Substitutions in a nanobody against a Bacteroidota fibronectin type III domain-containing protein

The target was a fibronectin type III domain-containing protein from Bacteroidota.

Target sequence, possibly a single domain of the protein: MIFRIFLATETEQNLILYQISSYSAPKNDKRSAWLKWKPVDNAYAYNIYTGIAPDKLYNCIMVHNANDYWYKGMDKNMPYYFCIEAINENGVSAKTAIMKAE

Starting nanobody, numbered sequentially along its chain: EVQLVESGGGLVQPGGSLRLSCTTSTSILNKYSMGWYRQAPGKQRELVASILPEGYRNYADSMKGRFTISRDNARNTVFLEMNNLTTEDTAVYYCNAFRLYRTGDFSNYWGQGTQVTVSS

Backbone model:
Amino acid sequence: MIFRIFLATETEQNLILYQISSYSAPKNDKRSAWLKWKPVDNAYAYNIYTGIAPDKLYNCIMVHNANDYWYKGMDKNMPYYFCIEAINENGVSAKTAIMKAE
Amino acid sequence: EVQLVESGGGLVQPGGSLRLSCTTSTSILNKYSMGWYRQAPGKQRELVASILPEGYRNYADSMKGRFTISRDNARNTVFLEMNNLTTEDTAVYYCNAFRLYRTGDFSNYWGQGTQVTVSS
């Protein structure tokens, strides 16, 4: 729902860095990944950026009030890349490292 | 078991340069994403730079071309070249090796860290 809300703020002290990791669903068909991350204090949402090239993460998925996401519809023969940022009322955190899921 | 050993930290004056090295105990650079992170006192650990197994390099926006990640796969070593250092770069710098599988499995290794202090 809230994909374009930018909370213009004067401070970055409320932004928190986070690393993302994933694990497979119980039935692994290589066309999905269950992305899971540590909750960030003061974050109410997260932006997950994804794509099939490390410099072209053009898809953005906003996740509210949760610390996981079941990413589906993957091509089993393509590499997928992810990074994430946390969102609070002051703005967004720095993005994690770009991660390749293989 | 993979061990990561950082070296090259120390005291440097503002405007100076420093080169960090991270040597891995086994040959992993063609399969693992390697990264440099830092943690200043009272702050959370933050990404500095990473390099994917295929060689793509990623930098935190705040590093703005002052830092360069590179590697020598034959020597199992990843480097961080840091230029034009300021006191805000003072931190413990950590090497990281990470591999994520679609199966949900992952491997994540950290070094012990090397101190970088920028002070006149």
């Amino acid at each position: 729902m809230i994909f374009r809300i930018f909370l213009a703020t004067e401070t970055e002290q409320n932004l928190i860095l986070y690393q993302i990791s994933s694990y497979s669903a119980p039935k692994n068909d290589k066309r999905s990944a269950w992305l899971k991350w540590k909750p960030v204090d003061n974050a109410y949402a997260y932006n997950i950026y994804t794509g099939i090239a490390p410099d072209k993460l053009y898809n953005c998925i906003m996740v509210h009030n949760a610390n996981d996401y079941w990413y589906k519809g993957m091509d089993k023969n393509m590499p997928y890349y992810f990074c994430i940022e946390a969102i609070n009322e002051n703005g967004v955190s720095a993005k994690t490292a770009i991660m390749k899921a293989e | 078991e993979v061990q990561l050993v950082e070296s090259g930290g120390g005291l440097v004056q503002p405007g100076g340069s420093l080169r960090l090295s991270c040597t891995t105990s086994t040959s992993i650079l063609n399969k693992y994403s390697m990264g440099w992170y830092r943690q200043a006192p009272g702050k959370q650990r933050e990404l500095v730079a990473s390099i994917l197994p295929e060689g793509y390099r990623n930098y935190a926006d705040s590093m703005k071309g002052r830092f360069t990640i590179s590697r020598d796969n034959a020597r199992n070593t990843v480097f961080l070249e840091m230029n034009n250092l300021t006191t805000e770069d003072t931190a413990v710098y950590y090497c990281n090796a990470f591999r994520l599988y679609r199966t949900g499995d992952f491997s994540n290794y950290w070094g012990q860290g090397t101190q970088v202090t920028v002070s006149s």

Nothing was measured in the laboratory, and all structures and effects on binding were computed predictions.

In trial 1, the CDR2 substitution Y56I was predicted to diminish binding. The binder's tyrosine had rested against target P54 and D55, whereas the isoleucine variant could not be placed on the target with confidence. Aromatic rings often stack well on proline, and a branched aliphatic side chain probably made a poor substitute for that flat face. The starting design remained the running best.

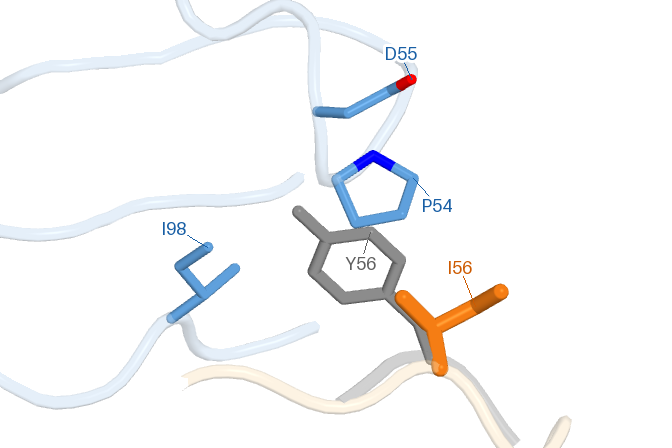
Y56I overlaid on the earlier pose, with the old side chain in gray, the new one in orange and target P54, D55 and I98 in blue. Each close-up shows one of several predicted models, with close polar atoms joined by dashes; the text goes by what most predictions agree on, which may be fewer bonds.

Trial 2 made E54D, also in CDR2, and computed binding went down. The glutamate had formed a hydrogen bond to target Y81 and a salt bridge with target K100, but no reliable pose emerged with aspartate. Because aspartate keeps the charge and is one methylene shorter, the result suggested that reach mattered here. The substitution was discarded.

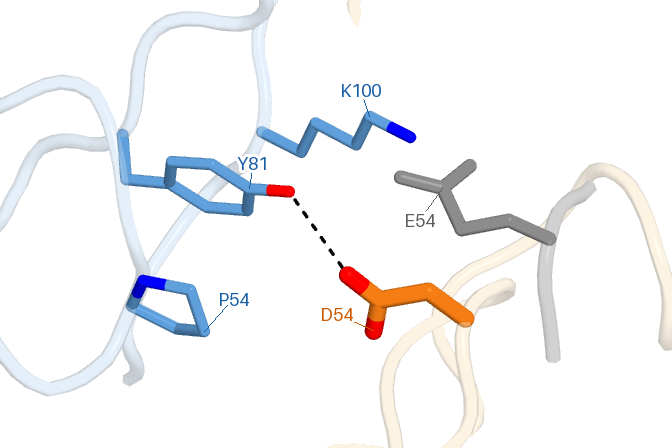
E54D with target P54, Y81 and K100.

R102Y, in CDR3, was predicted in trial 3 to be tolerated, with little change either way. The arginine had hydrogen-bonded to the backbone of target K30, D75 and M78 while lying against M74, Y80, A101 and E102. Tyrosine lost those bonds but made close contact with target K30, M74, A101 and E102, so a large ring could apparently compensate by occupying much the same site. The running best kept its arginine.

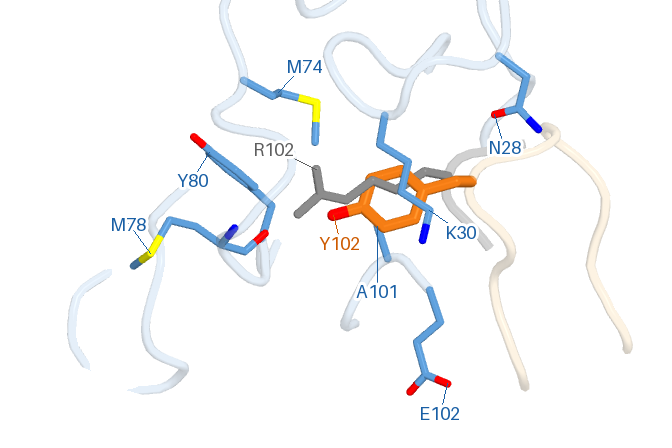
R102Y among target N28, K30, M74, M78, Y80, A101 and E102.

Trial 4 combined L52M/F98L/R102T/T103W, and the modelled interface deteriorated sharply. In CDR2, L52 had sat against target P54 and Y81. In CDR3, F98 had met target M99, R102 had held its hydrogen-bond network, and T103 had grazed target N28. The variant had no dependable pose and was dropped, and the loss could not be assigned to any single substitution.

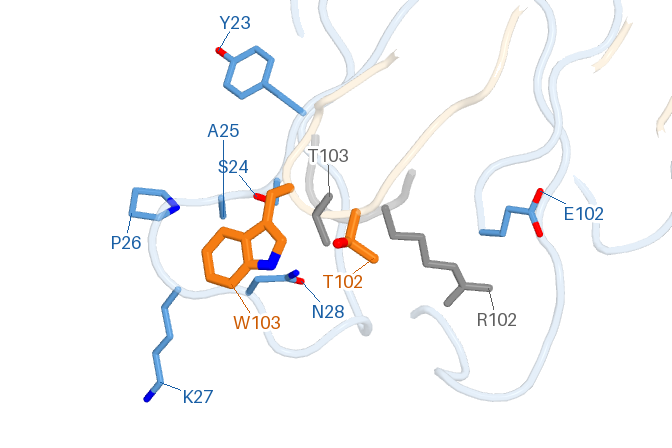
R102T/T103W overlaid on the earlier pose, with target Y23 through N28 and E102.

In trial 5, T103S was predicted to boost binding. The threonine at this CDR3 position had only brushed target N28, and serine made similarly faint contact with target I20 and N28. These contacts did not explain the gain, although removing the branching methyl group may have let the loop settle more easily. T103S entered the running best.

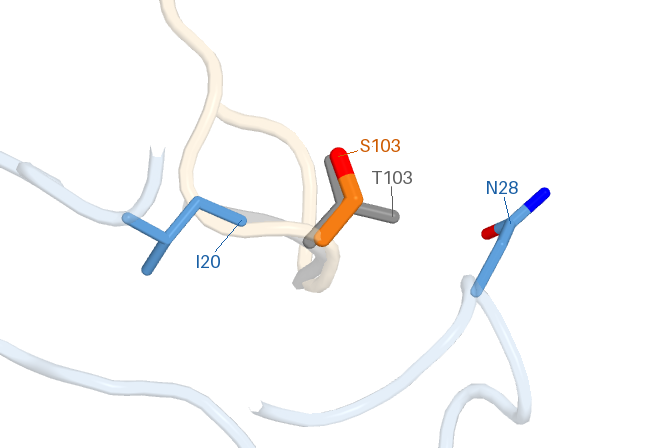
T103S near target I20 and N28, with the old binder overlaid on the new pose.

The CDR3 set L100I/S103Q/G104L/F106N was predicted to be harmful in trial 6. Binder L100 had leaned on target A101 and shared a main-chain hydrogen bond with target E102. The other positions had only skimmed the target, S103 at I20 and N28, G104 at Q19 and I20, and F106 at Y18. No convincing complex was obtained, and the set was rejected. Larger side chains at 103 and 104 might have crowded the loop, but neither was tested alone.

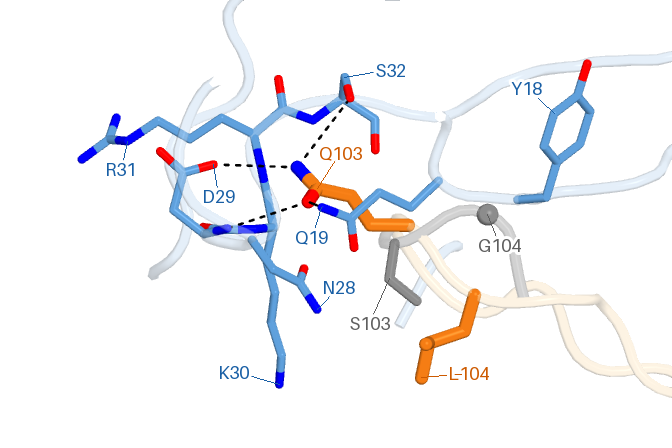
S103Q/G104L with target Y18, Q19 and N28 through S32.

Trial 7 introduced R99I in CDR3, and the modelled interface improved. The arginine's salt bridge with target E102 gave way to van der Waals contact between isoleucine and the same residue. The pose also shifted, bringing binder Y101 against target E102 and breaking the salt bridge between binder E54 and target K100. Exposed ion pairs often contribute little once the cost of displacing water is paid, so a closer fit plausibly outweighed their loss. R99I joined T103S in the running best.

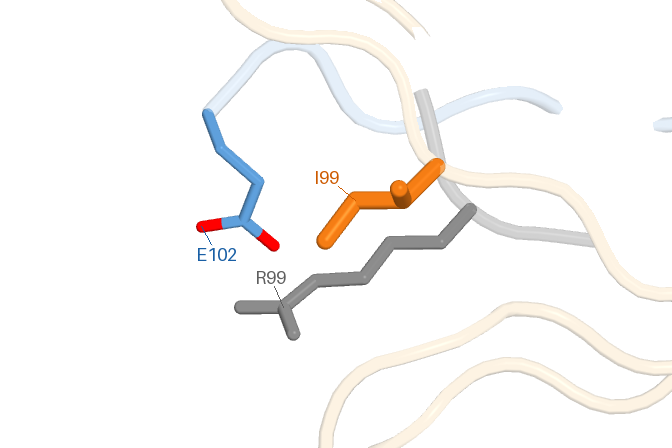
R99I beside target E102.

With N58M/L100V/R102V/G104L in trial 8, computed binding went down steeply. N58 in CDR2 had contacted target I98 and hydrogen-bonded to its backbone. In CDR3, L100 had engaged target A101 and E102, R102 had bonded to the backbone of target K30, D75, M78 and A101, and G104 had lightly touched target Y23. The variant found no trustworthy placement and was abandoned. Valine offers neither the reach of arginine nor the broad surface of tyrosine, which made position 102 one possible cause among several.

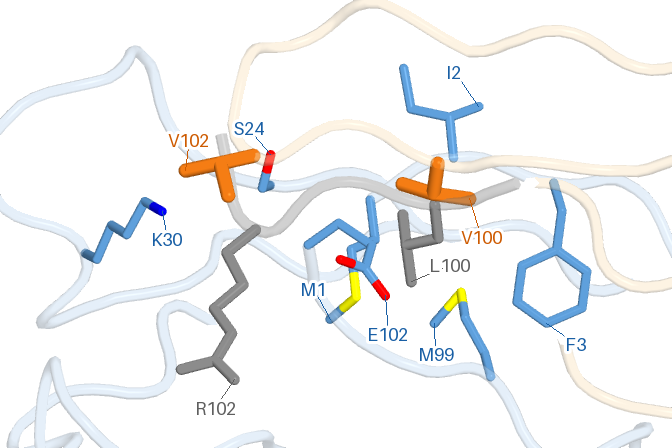
L100V/R102V with target M1, I2, F3, S24, K30, M99 and E102.

Trial 9 tested F106L in CDR3, which was predicted to be harmless but brought no clear gain. Phenylalanine had lain against target S21, while leucine met target Y18 in a shifted pose that restored the salt bridge from binder E54 to target K100. The changes appeared to balance, suggesting that the aromatic ring was dispensable. The running best retained F106.

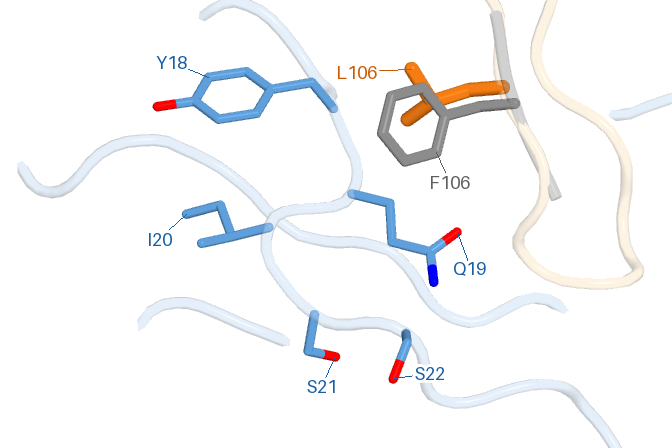
F106L alongside target Y18 through S22.

In trial 10, F98N/S103T/F106L/N108D, all in CDR3, was predicted to be damaging. Binder F98 had pressed against target Q19 and M99, but asparagine scarcely reached M99. The hydrogen bond from binder N108 to target Q19 dwindled to a marginal contact with aspartate. As the pose moved, T103 settled against target N28 and L106 against target M1. The weakened contacts at 98 and 108 offered a plausible explanation, though the set also reversed the helpful T103S. It was not carried forward.

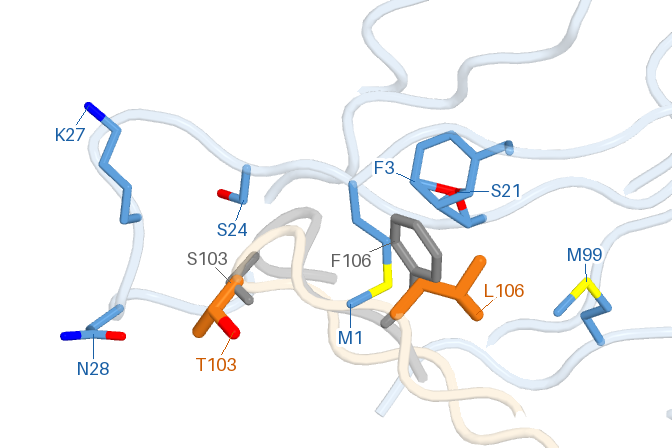
S103T/F106L with target M1, F3, S21, S24, K27, N28 and M99.

Trial 11 made E54F in CDR2 and was predicted to diminish binding greatly. In the running best, the glutamate still hydrogen-bonded to target Y81, even without its salt bridge. Phenylalanine could not provide an equivalent bond and added bulk, either of which might explain why no well-defined pose was found. E54 was kept.

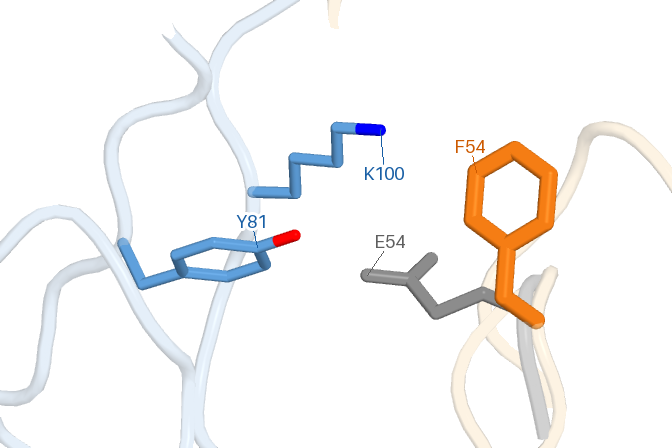
E54F overlaid on the earlier pose, with target Y81 and K100.

After S50I/F98S/L100E/F106T in trial 12, the modelled interface deteriorated severely. S50 in CDR2 had just reached target A97. In CDR3, F98 had contacted target Q19 and M99, L100 target A101 and E102, and F106 target S21. The variant could not be positioned reliably and was set aside. It stripped hydrophobic side chains from CDR3 and introduced a negative charge near target E102, both plausible penalties that this trial could not separate.

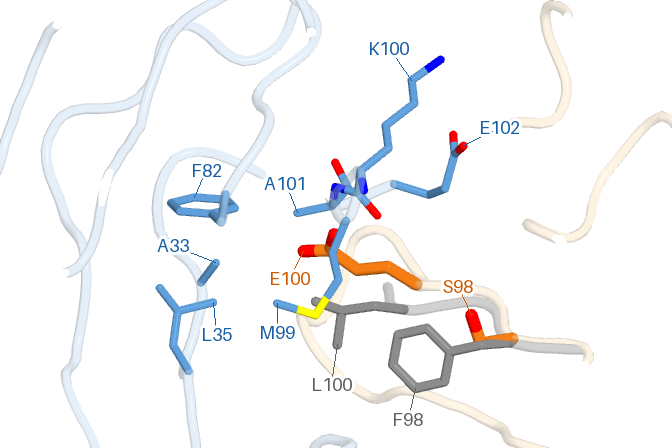
F98S/L100E overlaid on the earlier pose, with target A33, L35, F82 and M99 through E102.

E54I, in trial 13, was predicted to be very harmful. Isoleucine had no polar group to take over the glutamate's hydrogen bond to target Y81, and the binding mode became uncertain. Taken with the aspartate and phenylalanine results, this suggested that the CDR2 site favored a hydrogen-bond acceptor at the length of glutamate. The running best was unchanged.

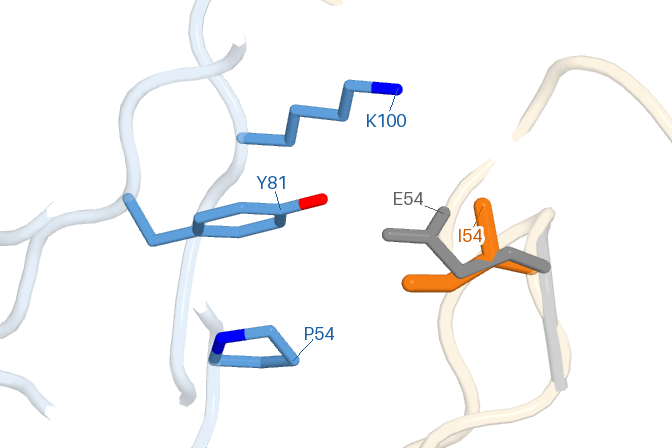
E54I overlaid on the earlier pose, with target P54, Y81 and K100.

Trial 14 placed Y56D in CDR2, and computed binding went down by a wide margin. The ring that had covered target P54 and D55 was gone, and no credible pose remained. Repulsion from target D55 may have contributed, but uncharged isoleucine had also fared poorly, making loss of the ring the likelier shared cause. Y56 stayed.

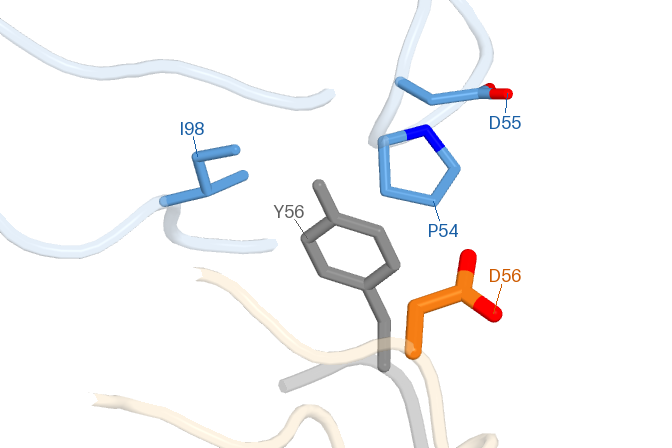
Y56D with target P54, D55 and I98.

Trial 15 repeated Y56I, now on the design carrying R99I/T103S, and it was predicted to be highly damaging. The tyrosine had still rested on target P54 and D55, and its replacement again left the binder without a clear placement. The gains in CDR3 had apparently not relieved the dependence on this CDR2 contact, and the substitution was rejected.

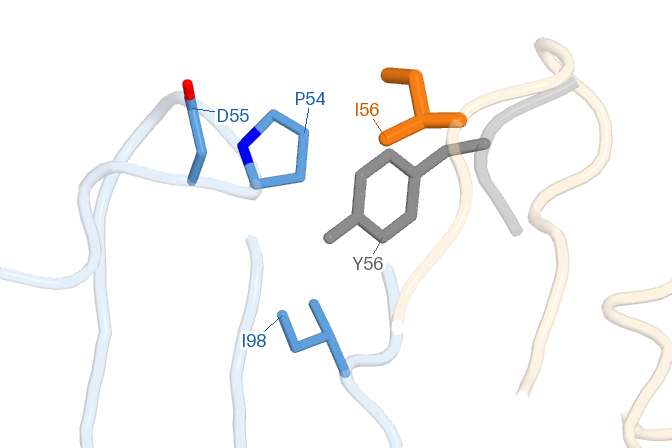
Y56I with target P54, D55 and I98.

In trial 16, L29F/F98Y/D105G/F106L was predicted to be advantageous and became the running best. Position 29 in CDR1 had no persistent target contact before or after. In CDR3, Y98 kept the phenylalanine's contact with target M99, exchanged Q19 for A97 and added a hydrogen bond to the backbone of target I98. D105 had made no lasting contact, whereas G105 brushed target Y23 and W34. Position 106 left target S21, with leucine nestling against target L17 and M99 and forming a main-chain hydrogen bond with target I20.

The pose shifted as well. Binder E54 regained its salt bridge with target K100 and binder S103 gained a main-chain bond with target A25, while binder Y101 lost contact with target E102. Glycine's flexibility may have helped the loop follow the target backbone, but no single substitution could be credited, and F106L alone had been neutral.

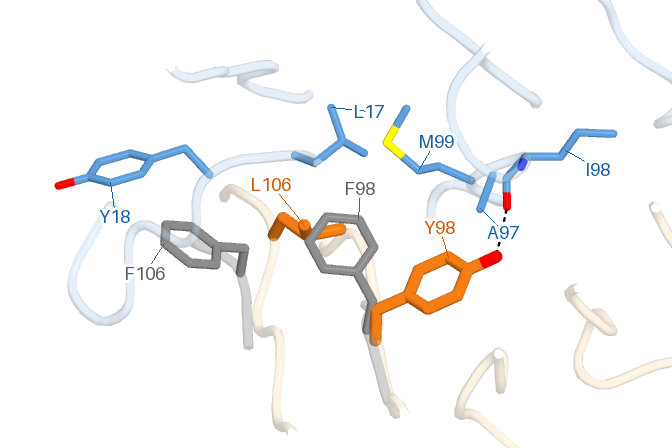
F98Y/F106L with target L17, Y18, A97, I98 and M99, the old binder overlaid on the new pose.

The overall best design carried L29F/F98Y/R99I/T103S/D105G/F106L. Its predicted binding was far better than that of the starting design, and its interface was modelled with confidence.

Final sequence: EVQLVESGGGLVQPGGSLRLSCTTSTSIFNKYSMGWYRQAPGKQRELVASILPEGYRNYADSMKGRFTISRDNARNTVFLEMNNLTTEDTAVYYCNAYILYRSGGLSNYWGQGTQVTVSS

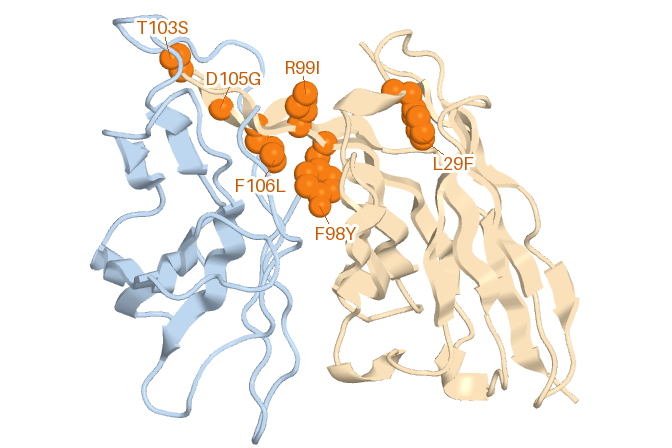
The whole final complex, with the target in pale blue, the binder in pale orange and side chains that differ from the start as orange spheres.

Overall, the predictions favored a binder that held the target's C-terminal stretch, A97 to E102, with both CDR2 and CDR3. In CDR2, the clearest preferences were glutamate at 54, reaching target Y81 and K100, and tyrosine at 56, lying over target P54, D55 and I98. Binder L52 and N58 also met target I98, while in the framework L47 contacted target A97 and the R45 backbone bonded to target N14.

In CDR3, the favored design had an aromatic residue at 98 against target M99, isoleucine rather than arginine at 99, and leucine at 100 in a hydrophobic site formed by target A33, L35, F82, M99 and A101. A large side chain, arginine or tyrosine, suited 102, and leucine or phenylalanine suited 106. Small residues at 103 to 105 accompanied main-chain hydrogen bonds to target A25, S32 and W34. The predictions argued against shortening E54, making it nonpolar or removing the ring at 56. Less certainly, because the evidence came from combined substitutions, they also disfavored small polar residues at 98, charge at 100, short branched side chains at 100 or 102, and bulk at 103 or 104.